# Fitting a minibinder to the toxin RelE

The starting design was a 77-residue minibinder that lay against the toxin RelE with a short strand, helices and connecting loops.

Target sequence: MSDAPTDSPAPYRVEVASPARRDLQRLPSRIVHAVIEFISGPLAGNPHRLSKPLRNDLAGLHSARRGDYRVLLRIDDPNHTIVVVRIDHRAHAYRT

Starting binder sequence: EKTFSIPPGIGKEAYGALKNWRKIKNRKEVKKAVKKAMKKRFKKLPKEERKRRKKEFKRNEKEIVDAVLRVYESLKQ

A model of the two together, with the target as the first chain:
Amino acid sequence: MSDAPTDSPAPYRVEVASPARRDLQRLPSRIVHAVIEFISGPLAGNPHRLSKPLRNDLAGLHSARRGDYRVLLRIDDPNHTIVVVRIDHRAHAYRT
Amino acid sequence: EKTFSIPPGIGKEAYGALKNWRKIKNRKEVKKAVKKAMKKRFKKLPKEERKRRKKEFKRNEKEIVDAVLRVYESLKQ
């Protein structure tokens, strides 16, 4: 007696860890909204397809690139959750 | 350890309200910014798609505004 129509893909829950929150607070406001759109939309919909596992010292993390920024995340499949741990922006970051 | 949640699947255009989040002063301004951002996005759509997207927004407006508000408040910490 189960819910037979559950084969629809559900998006992952999105959690943002404190280091990534601080990264967002440092980014230009226009980039912040673009990152939020990405992590809450496409990335949450299929994190395994849109990210690559990292190796060595970063094993256990995944990296997802979108344009000028990269998102580092942990994918917690048992809890259907992604945890965003860092957000790097390939800004013209040095000020010149 | 500490995290904040971002609801997935909320209309991605709504998060455009946060383009100027540093200048937003209160929760009421967040709601206005969401409506303004969504209206601007819908104007770029073909007429039939615009009708469909407006209906979706109206059905989910409270949830969408609440989601953007939670993100705004987390950024303000």
């Amino acid at each position: 007696m189960s819910d037979a129509p559950t084969d629809s893909p559900a998006p992952y829950r999105v959690e943002v860890a404190s280091p990534a929150r601080r990264d967002l607070q440092r980014l230009p406001s226009r980039i912040v909204h673009a990152v939020i759109e990405f992590i809450s939309g496409p990335l949450a919909g299929n994190p395994h397809r849109l990210s690559k596992p990292l190796r060595n010292d970063l094993a256990g993390l995944h990296s997802a690139r979108r344009g000028d920024y990269r998102v580092l995340l942990r994918i917690d499949d048992p809890n259907h959750t992604i945890v965003v741990v860092r957000i790097d922006h390939r800004a013209h970051a040095y000020r010149t | 350890e500490k995290t904040f949640s971002i609801p997935p699947g909320i209309g991605k255009e709504a998060y455009g309200a946060l383009k100027n989040w540093r200048k937003i002063k209160n929760r009421k301004e967040v709601k206005k910014a969401v409506k303004k951002a969504m209206k601007k996005r819908f104007k770029k759509l073909p007429k039939e798609e615009r009708k469909r997207r407006k209906k979706e927004f109206k059905r989910n407006e409270k949830e969408i505004v609440d989601a953007v508000l939670r993100v705004y408040e987390s950024l303000k910490q």

The binder's strand paired with a target strand, Phe4 and Ile6 making backbone hydrogen bonds to RelE's Val16 and Val14. Binder Lys12, Tyr15 and Lys19 rested on a target helix at Glu37, Ile36 and His33, respectively, while binder Arg22 and Leu75 met the stretch from Leu24 to Ser29.

All structures and outcomes here were predicted computationally, and none was tested by experiment. Each mutant was made from, and compared with, the best design so far, called the incumbent.

## 1. F4T

Carrying F4T, the binder was predicted to attach less firmly. Its Phe4 had lain against target Val16 and Arg21. Threonine preserved the backbone hydrogen bond to Val16 but lost that packing, probably because a small, polar side chain could not cover the same surface.

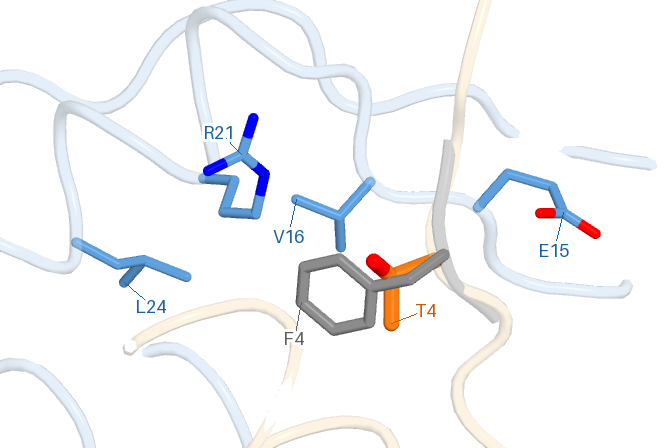
F4T beside target Val16 and Arg21, with the old side chain gray, the new one orange and target residues blue. The close-ups each come from a single predicted structure, whose polar contacts are dashed; the text follows the consensus of the predictions, so the two can differ.

## 2. F4V

The F4V mutant was expected to be less able to bind. Valine also kept the backbone bond while losing the ring's contacts with target Val16 and Arg21. Since valine is nonpolar and suits strands, the shortfall pointed to size and shape.

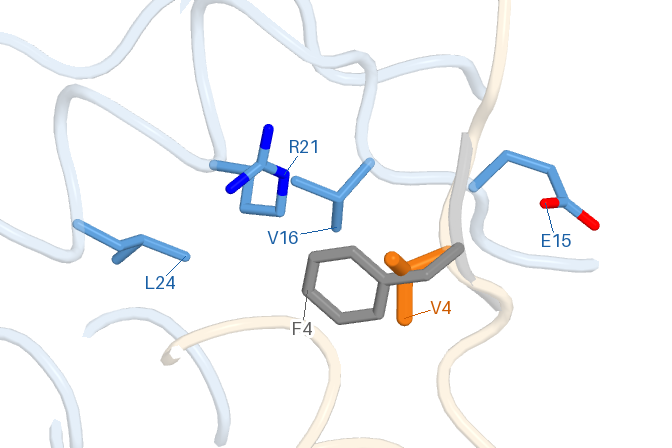
F4V beside target Val16, Arg21 and Leu24.

## 3. K19H

With K19H, the modelled grip was about the same. Histidine in this binder loop leaned on target His33 as lysine had, suggesting that the contact did not need lysine's charge. The starting design remained the incumbent.

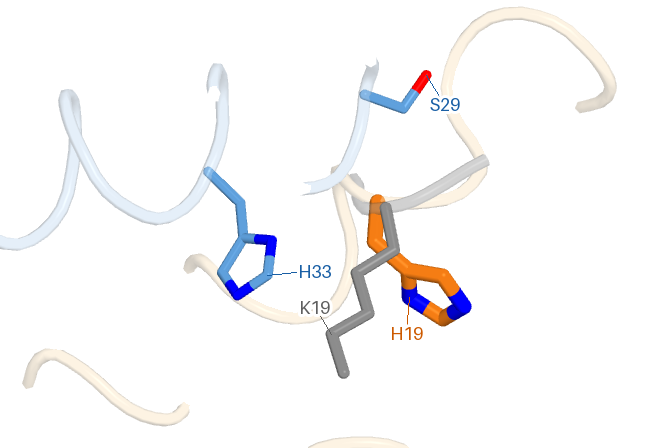
K19H near target Ser29 and His33.

## 4. F4W and R41Y

Carrying F4W and R41Y, the binder was computed to hold less firmly. Its Trp4 bonded to the backbone of target Val14 instead of Val16 and reached Ile36, as though the larger ring had shifted the strand pairing. In the binder's second helix, Arg41 had grazed target Glu37, whereas tyrosine found no lasting partner. Neither mutation was tested alone.

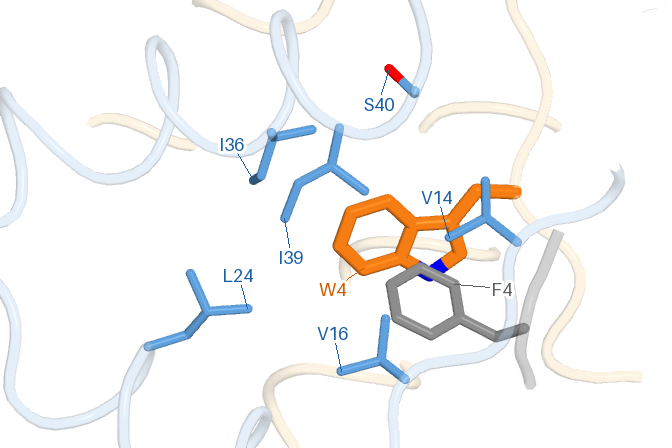
F4W near target Val14, Val16 and Ile36, with the old binder laid onto the new pose.

## 5. F4V and L18I

Together, F4V and L18I were predicted to leave the binder less able to bind. Its loop residue Leu18 had lightly touched target Ser29 and Ile36, but the mutant could not be placed reliably, so its contacts were unknown. F4V had already been unfavorable alone, and L18I evidently did not rescue it.

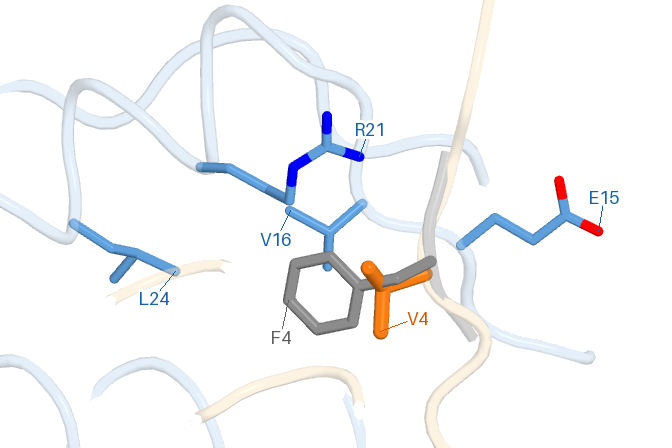
F4V with target Glu15, Val16 and Arg21.

## 6. T3L

With T3L, the predicted grip was essentially unchanged. Leucine on the binder's strand gave up threonine's hydrogen bond to target Glu15 and its contact with Val16, but still lay against Glu15 and Ala17. Nonpolar contact may have offset the lost bond. The mutation was not kept.

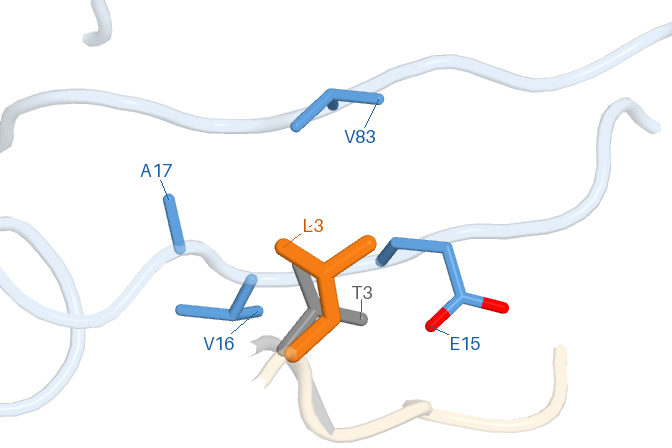
T3L beside target Glu15, Val16 and Ala17.

## 7. E1Q

Carrying E1Q, the binder was expected to attach more firmly, and this mutant became the incumbent. Its terminal glutamate had made no stable contact, and glutamine only brushed target Ser18. Elsewhere, binder Lys19 and Gln77 lost contacts. Removing a negative charge may have helped, but the contacts did not explain the gain.

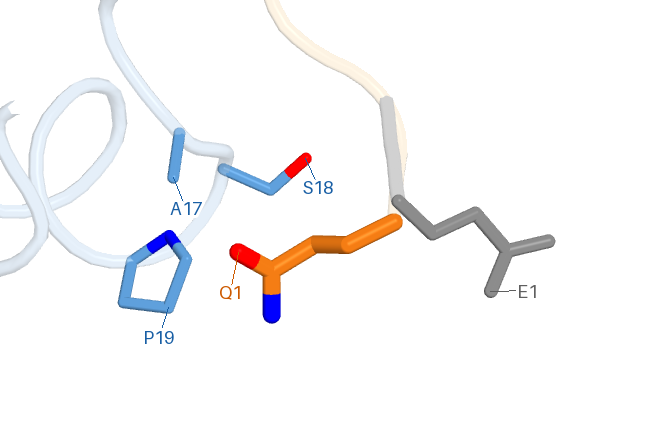
E1Q near target Ala17, Ser18 and Pro19.

## 8. F4G and K12S

The mutant with F4G and K12S was predicted to be far less able to bind, and it had no dependable pose. Glycine removed the ring that had covered target Val16 and Arg21 and probably loosened the strand, while serine replaced the lysine beside target Glu37. Earlier results cast suspicion on F4G, although this pair could not establish the cause.

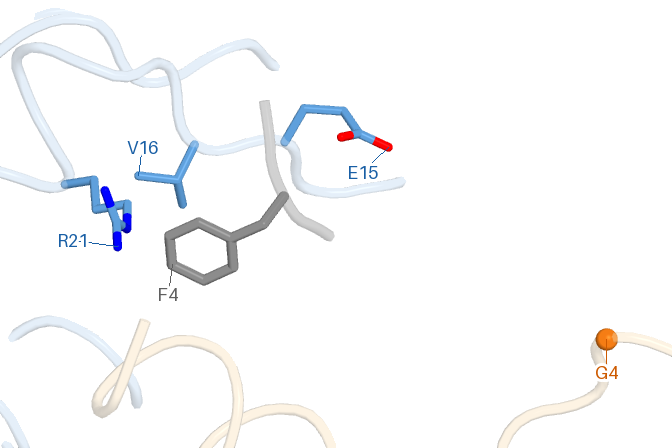
F4G near target Val16 and Arg21, with the mutant laid onto the earlier design's pose.

## 9. Y72F

With Y72F, the computed grip was worse. In the incumbent's third helix, Tyr72 rested against target Ile36, whereas phenylalanine made no persistent contact with RelE. The two differ only by a hydroxyl group, which may have extended or positioned the side chain.

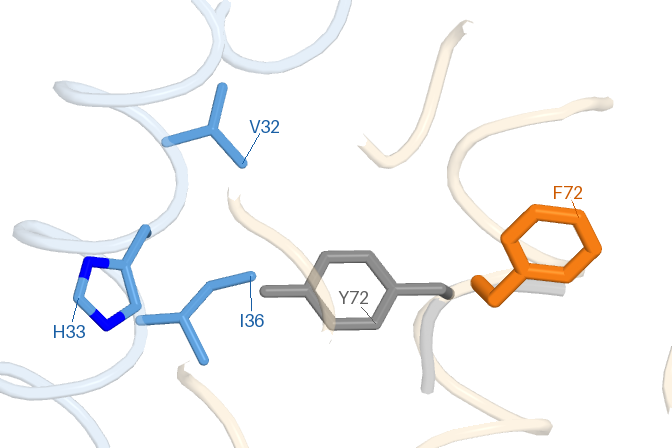
Y72F near target Val32, His33 and Ile36.

## 10. I6V and K12S

Carrying I6V and K12S, the binder was predicted to hold more firmly. Its Val6 kept the backbone bond to target Val14 and contact with Val14 and Ile36, but no longer reached Val16 or Ile39. Binder position 12 exchanged target Glu37 for Ser40, and Glu37 gained a salt bridge with binder Arg41 and a hydrogen bond to the backbone of binder Gly16.

The smaller side chains may have let the helices settle differently, though neither mutation could be credited alone. Both joined E1Q in the incumbent.

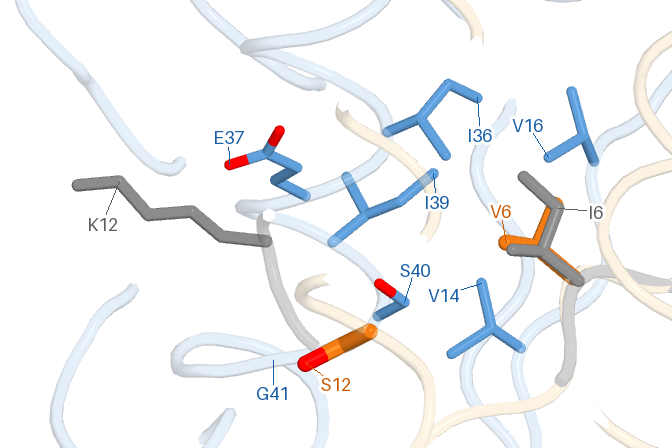
I6V and K12S among target Val14, Ile36, Glu37 and Ser40.

## 11. F4Y

The F4Y mutant was computed to be far less able to bind. Tyrosine retained the backbone bond and the packing against target Val16 and Arg21, while binder Val6 lost touch with target Ile36. So small a change hardly explained so large a drop. Possibly the added hydroxyl was costly to accommodate in a largely nonpolar site.

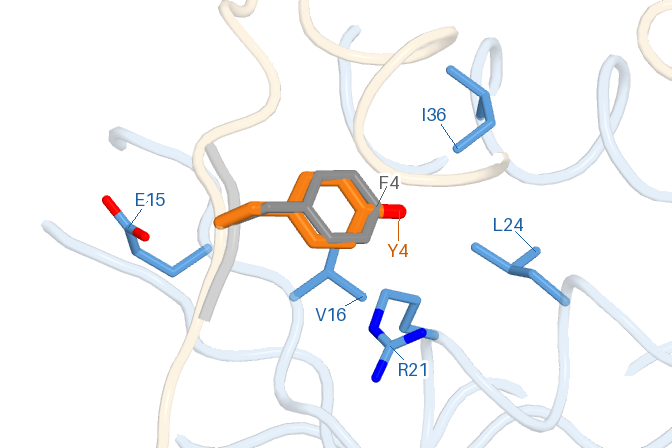
F4Y with target Val16, Arg21, Leu24 and Ile36.

## 12. L75F

With L75F, the modelled grip was far worse. Leu75, in the binder's third helix, had nestled against target Leu24 and Val32 and made a backbone hydrogen bond to Gln25. Phenylalanine kept the packing and added Ile36, but the bond disappeared, and binder Trp21 parted from target Val32. The bulkier ring may have wedged its neighbors apart.

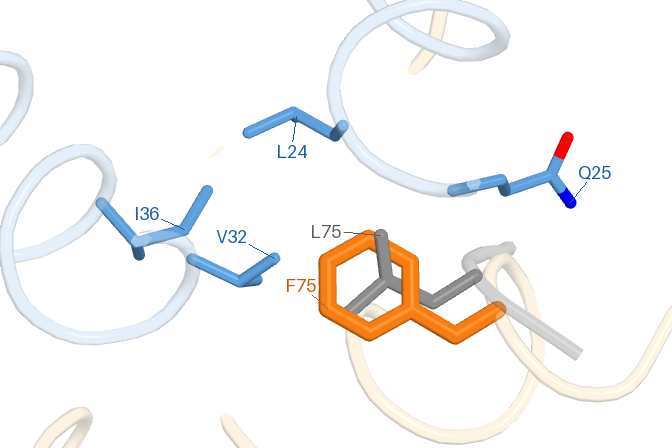
L75F among target Leu24, Gln25, Val32 and Ile36.

## 13. Y15R

Carrying Y15R, the binder was expected to attach much less firmly. Tyr15 on its first helix had covered target Ile36 and Ser40. Arginine instead lay against His33 and formed a salt bridge with Glu37, while binder Pro8 and Ser12 both left target Ser40. The new charge pair apparently could not replace the aromatic packing.

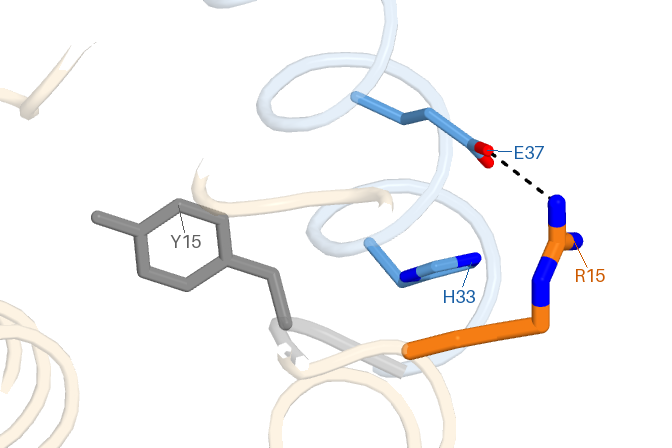
Y15R near target His33 and Glu37, with the old binder laid onto the new pose.

## 14. S5R

The S5R mutation was predicted to leave the binder less able to bind. Ser5 on its strand had hydrogen-bonded to target Glu15, but arginine merely skimmed Val14 and Glu15. Despite the opposite charges, no salt bridge formed, perhaps because arginine was too long for so close a partner.

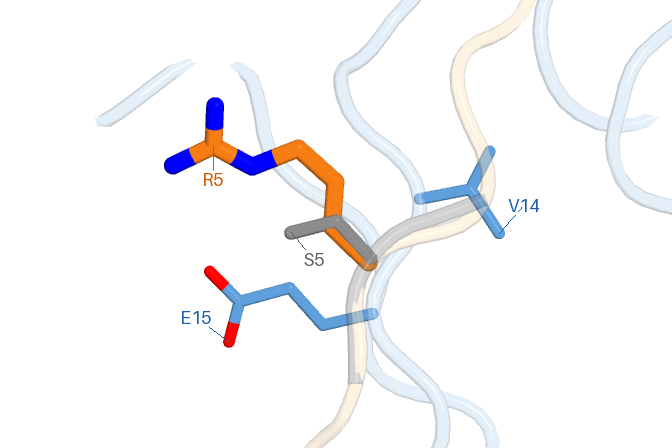
S5R beside target Val14 and Glu15.

## 15. L75N

With L75N, the predicted grip was far worse, and no trustworthy pose emerged. Asparagine is close to leucine in size, but its polar amide was probably a poor match for the hydrophobic patch that leucine had occupied at target Leu24 and Val32.

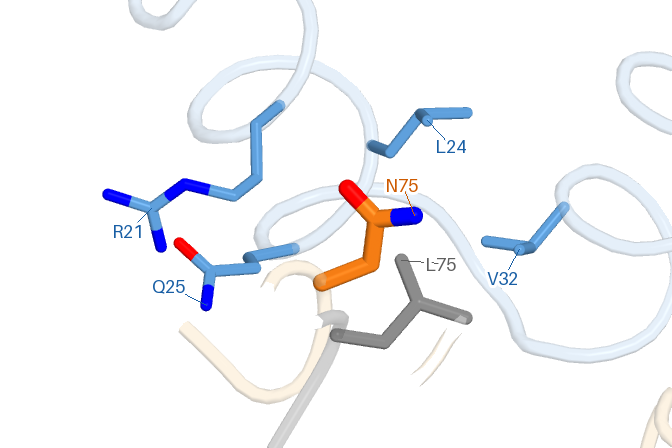
L75N near target Leu24, Gln25 and Val32, with the mutant laid onto the earlier design's pose.

## 16. S5I and R22H

Carrying S5I and R22H, the binder was computed to attach less firmly. Isoleucine could not make serine's hydrogen bond to target Glu15. The binder's loop residue Arg22 had bonded to target Ser29 and the backbone of Gln25 and Leu27, and histidine kept only the Ser29 bond. Either loss could have contributed.

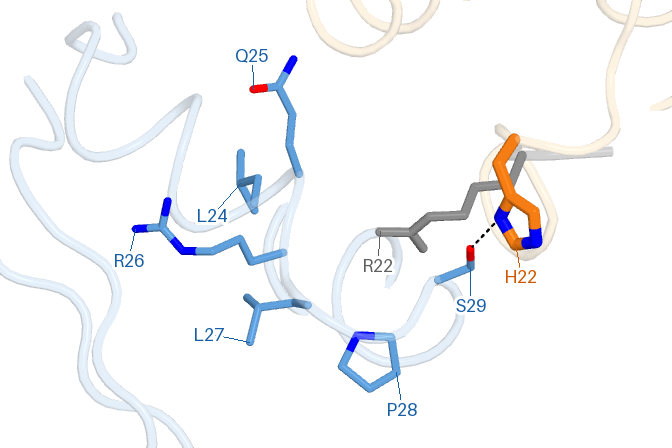
R22H near target Gln25, Leu27 and Ser29.

## 17. R22L and L75A

The mutant with R22L and L75A was expected to be far less able to bind, and its placement was uncertain. Leucine lacked arginine's hydrogen-bond donors for target Gln25, Leu27 and Ser29, and alanine offered little surface to Leu24 and Val32. Neighboring anchors were probably weakened together, in unknown proportion.

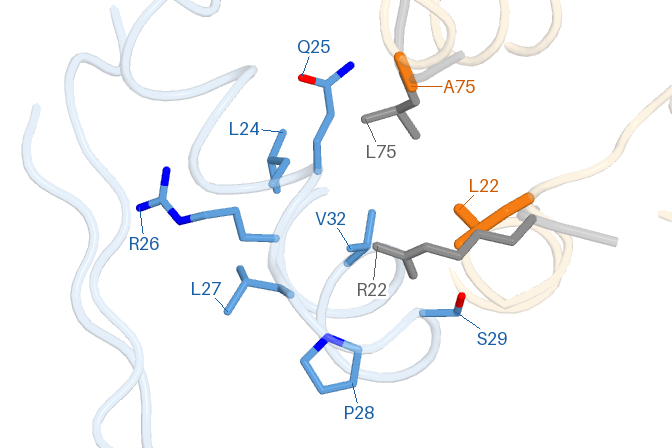
R22L and L75A near target Leu24, Gln25, Ser29 and Val32, with the mutant laid onto the earlier design's pose.

## 18. N20D

With N20D, the modelled grip was better. Asn20 in the binder's loop had made only glancing contact with target Ser29. Aspartate sat against that serine, hydrogen-bonded to it and added a backbone bond to target His33, which binder Tyr15 and Leu18 now also engaged.

A carboxylate is a strong hydrogen-bond acceptor and may have secured the loop. The gain came despite some lost contacts and the approach of binder Glu13 to the like-charged target Glu37. N20D was carried into the incumbent.

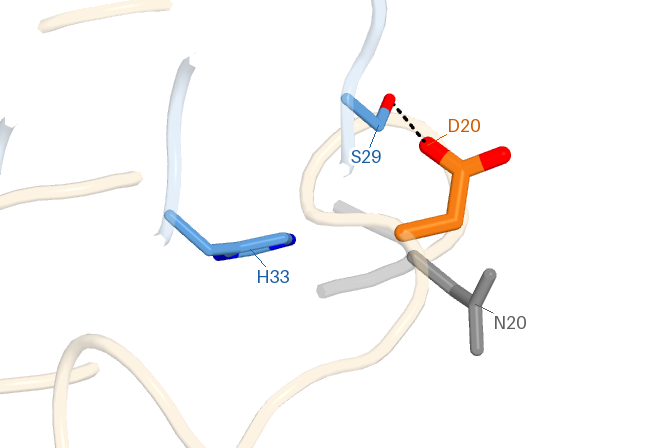
N20D beside target Ser29 and His33.

## 19. R22K

Carrying R22K, the binder was predicted to hold less firmly. Lysine preserved the charge but lost the hydrogen bonds to target Gln25, Leu27 and Ser29, and binder Asp20 sat less snugly on Ser29. As with histidine, the likely deficit was arginine's combination of reach and a broad fan of donors.

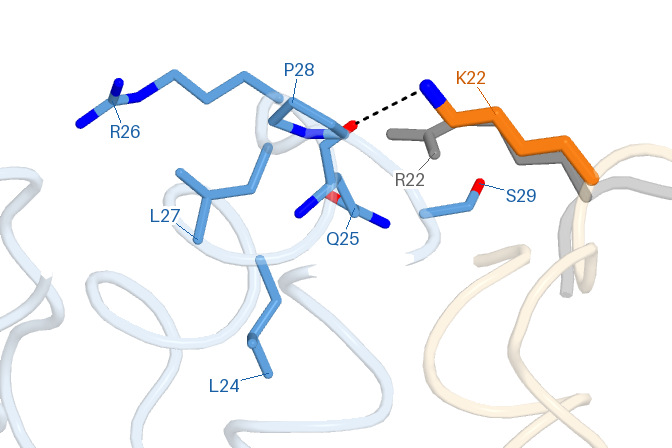
R22K near target Gln25, Leu27 and Ser29.

## What RelE wants from a binder

The best design was mutant 18, carrying E1Q, I6V, K12S and N20D. It was predicted to bind far better than the starting design, with a confidently modelled interface.

Final binder sequence: QKTFSVPPGIGSEAYGALKDWRKIKNRKEVKKAVKKAMKKRFKKLPKEERKRRKKEFKRNEKEIVDAVLRVYESLKQ

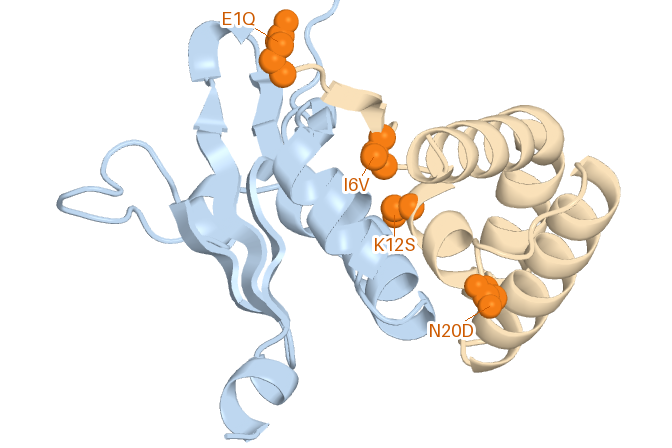
The final complex, with the target pale blue, the binder pale orange and side chains that differ from the start as orange spheres.

The predictions favored a binder strand paired with target Val14 and Val16, with phenylalanine at position 4. Every mutant with a smaller, larger or more polar residue there fared worse. Position 5 appeared to need a short hydrogen-bonding side chain for target Glu15, whereas position 3 tolerated leucine.

Against RelE's helices, the predictions favored tyrosine at binder positions 15 and 72, near target Ile36, and leucine at 75, against target Leu24. In the binder's loop they preferred aspartate at 20 for target Ser29 and arginine at 22 for the nearby target backbone, while position 19 accepted histidine. Binder Val6 and Ser12 were favored as a pair, and Gln1 for reasons that remained unclear.

The changes to avoid, by these predictions, were adding bulk or polarity at binder positions 4 and 75, trading the ring at 15 for a charge, and treating similar residues as interchangeable: F4Y, Y72F and R22K all looked conservative, and all weakened the computed binding.